Client: Which surface of the target, a GIY-YIG domain-containing protein from a Bacillota bacterium, does this nanobody cover?

Target: MLTKMHIRFSRRAIKQLPDNKPGVYIIKNNRGTNMYTGIAKRGQVLETLENHFYGGEKYVPGAWLQFEQFNNLTECSDRLKQILERDKPKYNKS

Starting nanobody: QVQLQESGGGLVQAGGSLRLSCAASGRTFSDYNFGWFRQAPGKEREFVATISWSGRYTYYTDSVKGRFTISRDNAKNTVYLQMNSLKPDDTAVYYCAARDADRPGGIKPEEVDYWGQGTQVTVSS

Modelled complex:
């Protein structure tokens, strides 16, 4: 069974996520609105999400994180496409 | 419980270079994002540069991009701002800033958790 988690959007909480498989993450605001959706490769979850914490181009003002693991990047890409079409998150460009 | 001490300010001629240092003490250095802000006489304190907890990501205000470089040395618990090609408009008090790495943001003054005392940089023509 694939892992699916809902945690605070904080460095401390993200460090506890499983990192043995690729995953799709959703950064949400306090109201639960999808602000950004992306893919993290196996072994790169914290590194990938760090980019969203500082005030640069990739910054996302989030409060919560949904994280779902998949067996491979193709499954992540398919899920990402489904979520982007459904939610059209404000901070995703293109 | 974090104390920040800036150093390296001074008087420099336009076109010159200066390196600011910010020594951090009190808590684990790697638990913070750091940044530099500046305040010129009669103006509001403004964002200059920030660096993430790992040092992997940096961001700069447009007016300093390509001239200033923020860096951090986790072994020395120190943040640096290398300032090259200085202009009279860069004259200001420069403040080191720290924000808890568990919280996103840190480019607005109200988002800063800890401030240093400031160091004066004066650029003459």
């Amino acid at each position: 069974m694939l892992t699916k988690m809902h945690i605070r959007f904080s460095r401390r909480a993200i460090k506890q996520l499983p990192d043995n498989k690729p995953g799709v993450y959703i950064i949400k605001n306090n109201r639960g609105t999808n602000m950004y959706t992306g893919i993290a490769k196996r072994g790169q979850v914290l590194e990938t999400l760090e980019n969203h914490f500082y005030g640069g181009e990739k910054y996302v003002p989030g409060a919560w994180l949904q994280f779902e693991q998949f067996n491979n990047l193709t499954e992540c890409s398919d899920r990402l496409k489904q979520i982007l079409e459904r939610d059209k998150p404000k901070y995703n460009k293109s | 419980q974090v104390q920040l001490q800036e150093s390296g300010g001074g008087l420099v001629q336009a076109g010159g270079s200066l390196r600011l240092s910010c020594a951090a003490s009190g808590r684990t250095f790697s638990d913070y994002n750091f940044g530099w802000f500046r305040q010129a006489p009669g103006k509001e304190r403004e964002f200059v540069a920030t660096i993430s907890w790992s040092g992997r990501y940096t961001y700069y205000t447009d007016s300093v991009k390509g001239r200033f470089t923020i860096s951090r040395d986790n072994a020395k618990n120190t943040v640096y701002l290398q300032m090259n090609s200085l202009k009279p408009d860069d004259t200001a008090v420069y403040y080191c800033a720290a924000r808890d790495a568990d919280r996103p943001g840190g480019i607005k003054p109200e988002e800063v958790d800890y401030w240093g005392q400031g160091t004066q940089v004066t650029v003459s023509s």

Consultant: It covers a largely helical patch. Numbering each chain sequentially, the binder's CDR1 and CDR3 meet the target's basic Arg11, with CDR3 also reaching Arg12. CDR2 lies against the target's acidic Glu47 and Glu50, aromatic Phe53 and Tyr54, and the following loop. Nothing here is measured in a lab; structures and outcomes alike are computed. Each candidate is compared with the parent, the best design so far.

Client: Is Tyr57Phe, in CDR2, an upgrade?

Consultant: Yes, a predicted upgrade, and it becomes the parent. The tyrosine hydrogen-bonds to the backbone of the target's Glu47 and rests against Glu50, Asn51 and Tyr54. Phenylalanine gives up that bond but packs against all four. Nearby contacts shift too, with the binder's Asp102 moving from Arg12 to Arg11, so the gain may reflect how the whole nanobody settles.

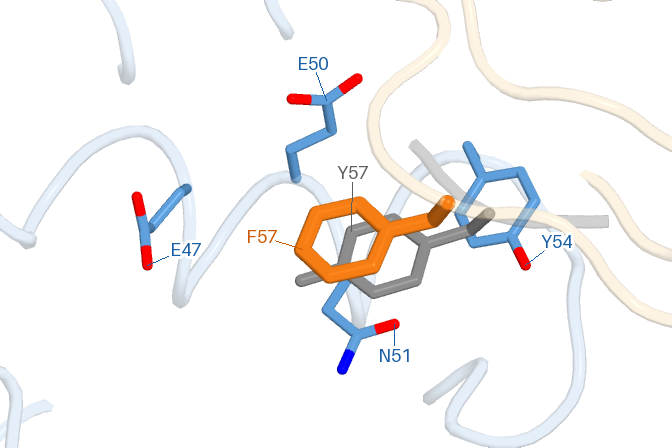
Tyr57Phe beside the target's Glu47, Glu50, Asn51 and Tyr54, with the old side chain gray, the new one orange and target residues blue. In every panel, a dashed line is a polar contact in that particular model; the text counts only contacts that most of the models share.

Client: If Asp102Glu is made in CDR3, does binding suffer?

Consultant: No, predicted binding improves, and this substitution is carried forward. Aspartate forms a salt bridge with the target's Arg11. Glutamate keeps it while also packing against Arg12 and hydrogen-bonding to its backbone. The extra methylene probably lets one acidic side chain reach both residues.

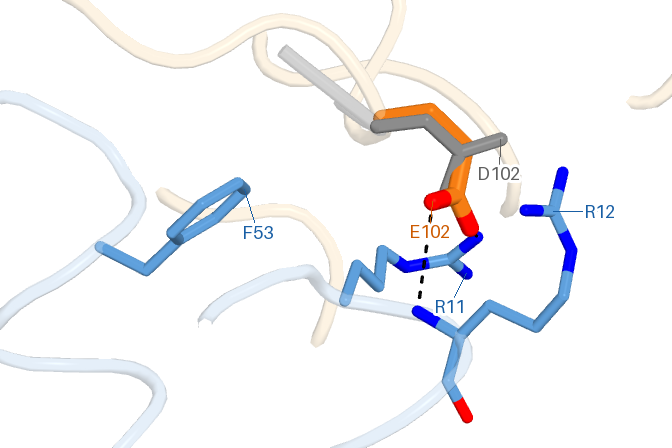
Asp102Glu with the target's Arg11, Arg12 and Phe53.

Client: With Glu102Trp, does the binder become less sticky?

Consultant: Yes, far less sticky in the prediction. Glutamate engages the target's Arg11 and Arg12, whereas the tryptophan candidate has no reliable docked position. A bulky, neutral ring cannot form the salt bridge, which may explain the drop.

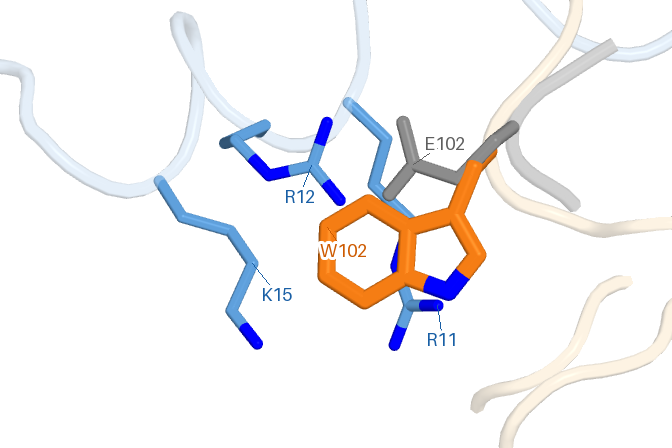
Glu102Trp with the target's Arg11, Arg12 and Lys15.

Client: With Ser52Asn and Glu102Gln together, is the complex more or less stable?

Consultant: Much less stable, as modelled. The parent's Ser52, in CDR2, hydrogen-bonds to the target's Glu50 and lies against Tyr54. Asparagine might crowd that spot, while glutamine removes the charge facing Arg11. No dependable arrangement emerges, and either substitution could be responsible.

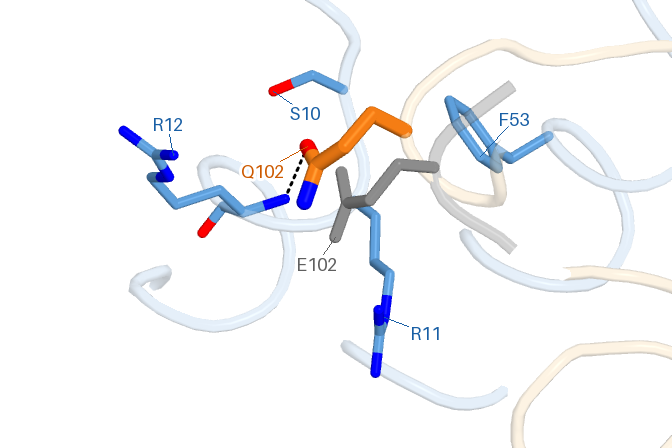
Glu102Gln with the target's Ser10, Arg11, Arg12 and Phe53.

Client: How does a binder carrying Ser52Asn and Ala101Gly fare against the parent?

Consultant: Likely far worse. Besides altering the serine that bonds to the target's Glu50, this removes the CDR3 methyl group resting on Arg11 and may loosen the loop. The binder's placement becomes uncertain. Both candidates containing Ser52Asn do badly, but neither isolates it.

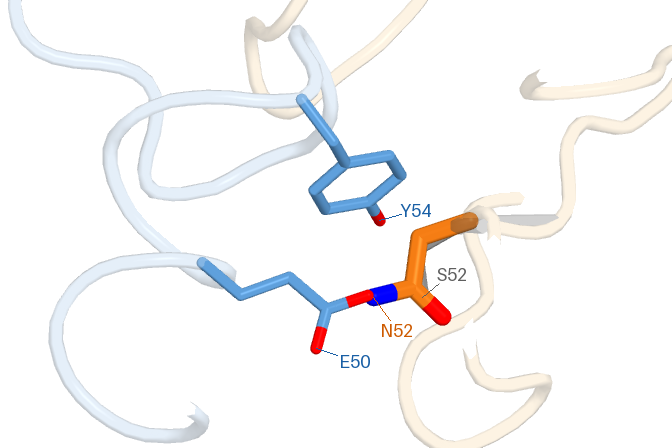
Ser52Asn near the target's Glu50 and Tyr54, with the variant laid onto the earlier design's pose.

Client: Is Arg56His, in CDR2, an upgrade?

Consultant: No, more of a predicted sidegrade, so the parent stays. Arginine packs against the target's Glu47 and forms a salt bridge with it; histidine keeps only the packing. Elsewhere, the binder's Gly105 gains a backbone hydrogen bond with Tyr54, and its Glu102 stops leaning on Arg12. That salt bridge appears dispensable.

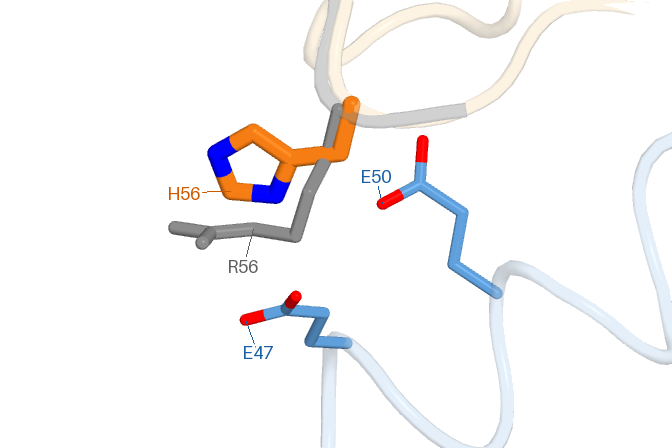
Arg56His with the target's Glu47 and Glu50.

Client: Would binding suffer with Ser54Tyr and Ala101Met?

Consultant: Yes, it is expected to suffer badly. The binder's Ser54, in CDR2, hydrogen-bonds to the target's Glu50 through both backbone and side chain, and its Ala101 sits against Arg11. Both replacements are much larger, so crowding is plausible, but there is no trustworthy pose and their effects cannot be separated.

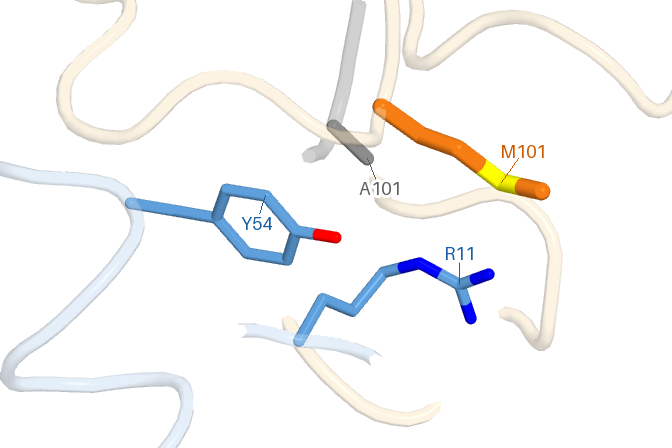
Ala101Met with the target's Arg11 and Tyr54.

Client: Does Arg103Lys, in CDR3, make the binder less sticky?

Consultant: Yes, it is predicted to be less sticky. Both side chains only graze the target's Phe53. Other contacts rearrange: the binder's Asn33 and Thr50 gain packing against Tyr54, while its Ser52, Trp53 and Glu102 each lose some packing. The effect may be indirect, through loop shape.

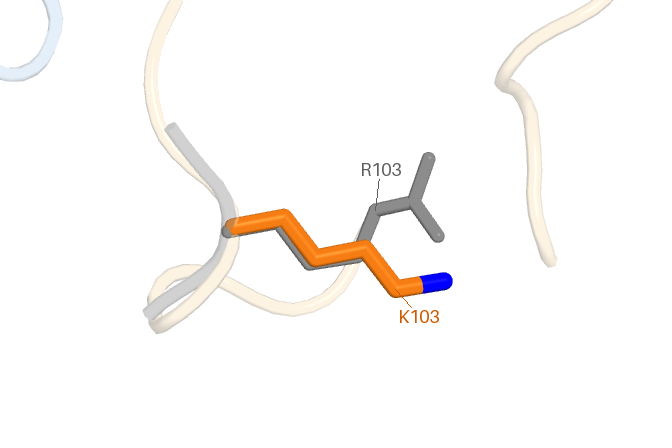
Arg103Lys, with no target residue close enough to be drawn.

Client: Is the complex more or less stable with Ile51Leu, in CDR2?

Consultant: Less stable, by the prediction. Isoleucine and leucine both merely brush the target's Tyr54, so the contacts do not explain this result.

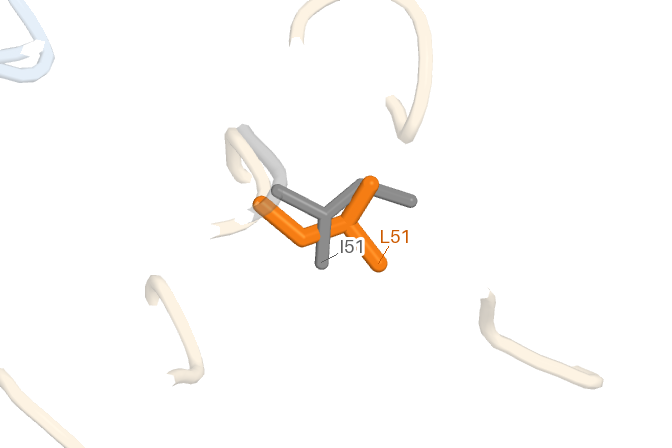
Ile51Leu, with no target residue near enough to be shown.

Client: How would Ala101Trp with Glu102Trp compare with the parent?

Consultant: Likely far worse. Two large rings replace the methyl group and the acid that meet the target's Arg11, and no convincing complex emerges. Glu102Trp already does badly alone, so this says little about Ala101Trp.

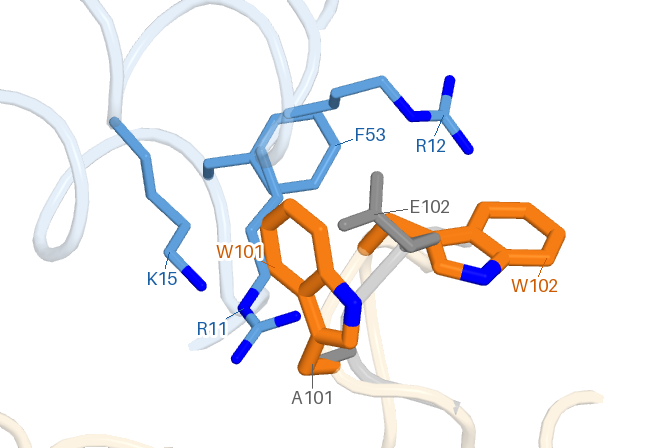
Ala101Trp and Glu102Trp near the target's Arg11, Arg12, Lys15 and Phe53, with the variant laid onto the earlier design's pose.

Client: Is Asn33Ala with Tyr59Glu an upgrade?

Consultant: No, a large predicted downgrade. The binder's Asn33, in CDR1, lightly touches the target's Tyr54, and its Tyr59, in CDR2, lies on the target's Gly56 and Glu57. Swapping that ring for an acid could cost packing and repel Glu57. However, the new pose is unreliable, and Asn33Ala may contribute.

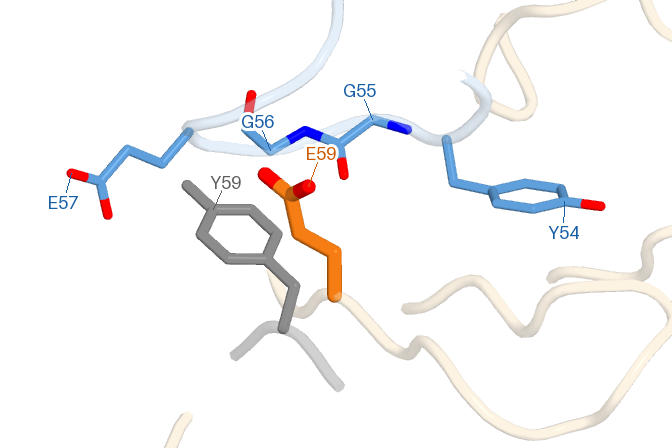
Tyr59Glu with the target's Tyr54, Gly55, Gly56 and Glu57.

Client: If Gly106Gln goes into CDR3, does binding suffer?

Consultant: No, predicted binding holds steady, and the parent is retained. Glycine skims the target's Gly55, and glutamine skims both Gly55 and Tyr54. The binder's Gly105 gains a backbone bond with Phe53, while its Trp53 loses packing against Tyr54. There seems to be room for a side chain here, but little for it to grip.

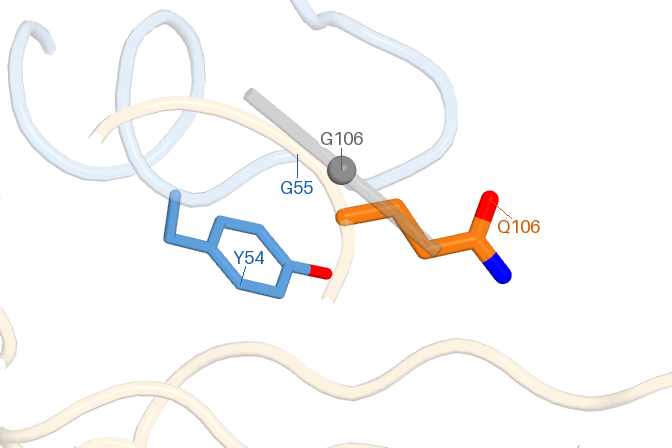
Gly106Gln with the target's Tyr54 and Gly55.

Client: With Arg56Lys and Glu110Ser, is the binder less sticky?

Consultant: No, it is predicted to be stickier, and this becomes the parent. Lysine preserves arginine's packing and salt bridge with the target's Glu47. Position 110, in CDR3, makes no lasting target contact with either residue. The binder's Gly105 gains a backbone bond with Tyr54, and its Glu102 loses packing against Arg12. Those same shifts accompany Arg56His without benefit, so the contacts leave the gain unexplained, and neither substitution can take the credit alone.

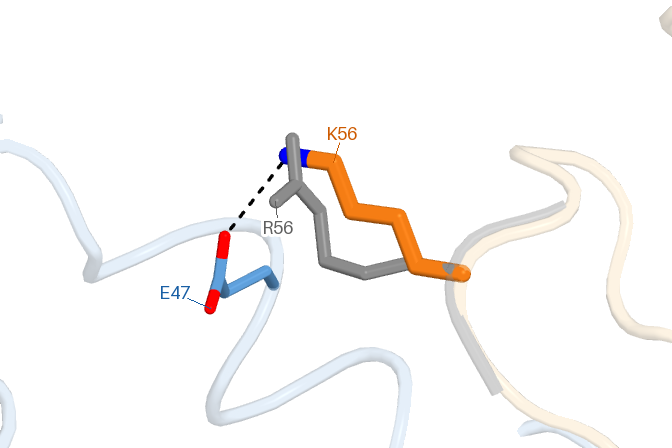
Arg56Lys with the target's Glu47.

Client: Does Asn33Ser leave the complex more or less stable?

Consultant: Much less stable, as computed. Serine packs against the target's Tyr54, which asparagine hardly touches. But the binder's Phe57 loses its own contact with Tyr54, its Tyr59 slides from Glu57 toward Gly55, and its Glu102 loses the Arg11 salt bridge. Asparagine may help hold the surrounding loops in register.

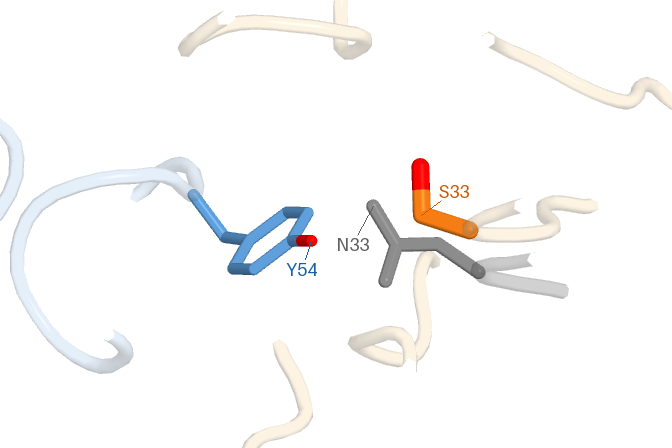
Asn33Ser with the target's Tyr54.

Client: How does Glu102Tyr fare against the parent?

Consultant: Likely far worse. Tyrosine packs against the target's Arg11 and Arg12, but glutamate's salt bridge and its bond to the Arg12 backbone disappear. The binder's Asp31 also loses its salt bridge with Arg11. Together with the tryptophan result, this suggests that aromatic packing cannot replace the charge.

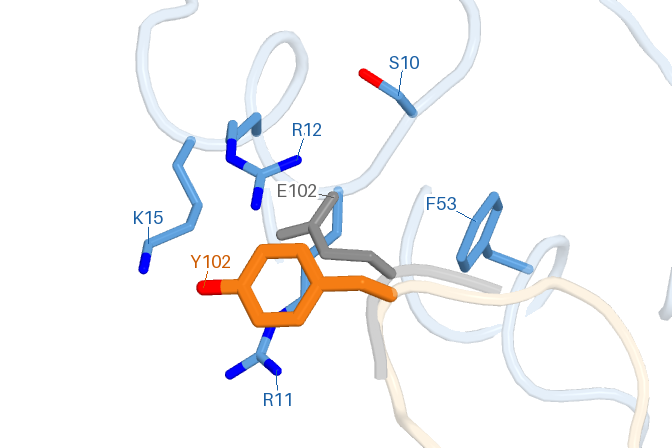
Glu102Tyr with the target's Ser10, Arg11, Arg12, Lys15 and Phe53.

Client: Is Phe57Tyr an upgrade?

Consultant: No, a large predicted downgrade. The restored hydroxyl bonds to the backbone of the target's Glu47 again, at the expense of packing against that residue. The binder's Gly105 also switches its backbone bond from Tyr54 to Phe53. Phenylalanine leads in both comparisons, perhaps because accommodating the hydroxyl costs more than its hydrogen bond returns.

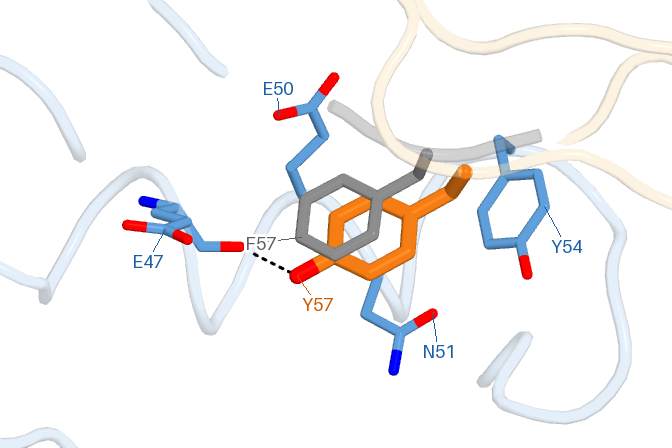
Phe57Tyr with the target's Glu47, Glu50, Asn51 and Tyr54.

Client: Would binding suffer with Thr58Leu, in CDR2?

Consultant: Yes, predicted binding suffers greatly. Either residue makes only glancing contact with the target's Tyr54. The binder's Asn33 gains packing there, and its Gly105 bond moves to Phe53, but these shifts do not readily explain such a drop. Threonine's branched shape may suit this strand better.

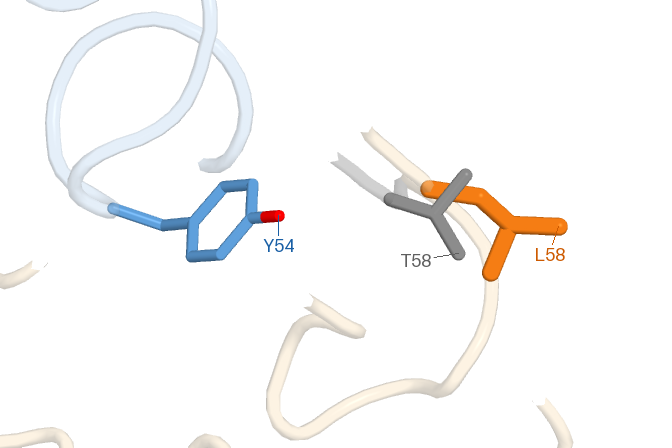
Thr58Leu with the target's Tyr54.

Client: Which design is best overall?

Consultant: The one carrying Arg56Lys, Tyr57Phe, Asp102Glu and Glu110Ser. It is predicted to be far better than the starting nanobody, with a confidently modelled interface.

Final nanobody: QVQLQESGGGLVQAGGSLRLSCAASGRTFSDYNFGWFRQAPGKEREFVATISWSGKFTYYTDSVKGRFTISRDNAKNTVYLQMNSLKPDDTAVYYCAARDAERPGGIKPSEVDYWGQGTQVTVSS

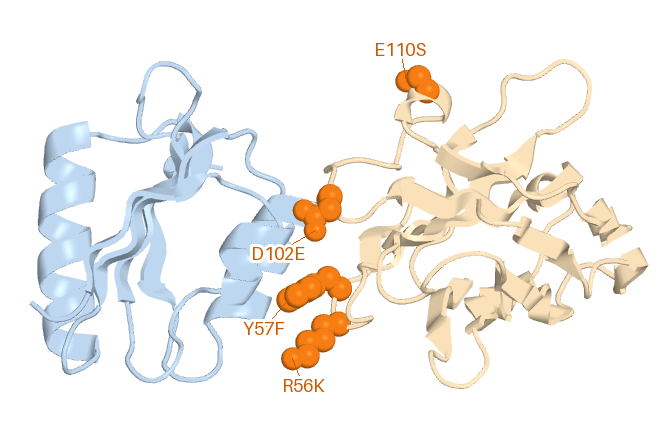
The whole final complex, with the target pale blue, the binder pale orange and the side chains that differ from the start as orange spheres.

Client: What does this target want from a binder?

Consultant: The predictions favor acids facing the target's Arg11: the binder's Asp31 and especially Glu102, which is long enough to reach the Arg12 backbone too. Around the target's Glu50, they favor keeping the small hydrogen-bond donors Ser52 and Ser54, although these, like Ala101 and the binder's Tyr59, are only changed in paired substitutions.

Rings supply much of the packing. The binder's Trp53 spans Arg11, Glu50, Phe53 and Tyr54, its Tyr59 covers the target's loop, and position 57 prefers phenylalanine to tyrosine. Position 56 is more forgiving, with lysine pairing with the target's Glu47 in the best design.

The predictions argue against aromatic residues at binder position 102, and against assuming that peripheral residues are free to change. Even modest substitutions at the binder's Asn33, Ile51, Thr58 and Arg103 weaken predicted binding, despite how little those residues touch the target.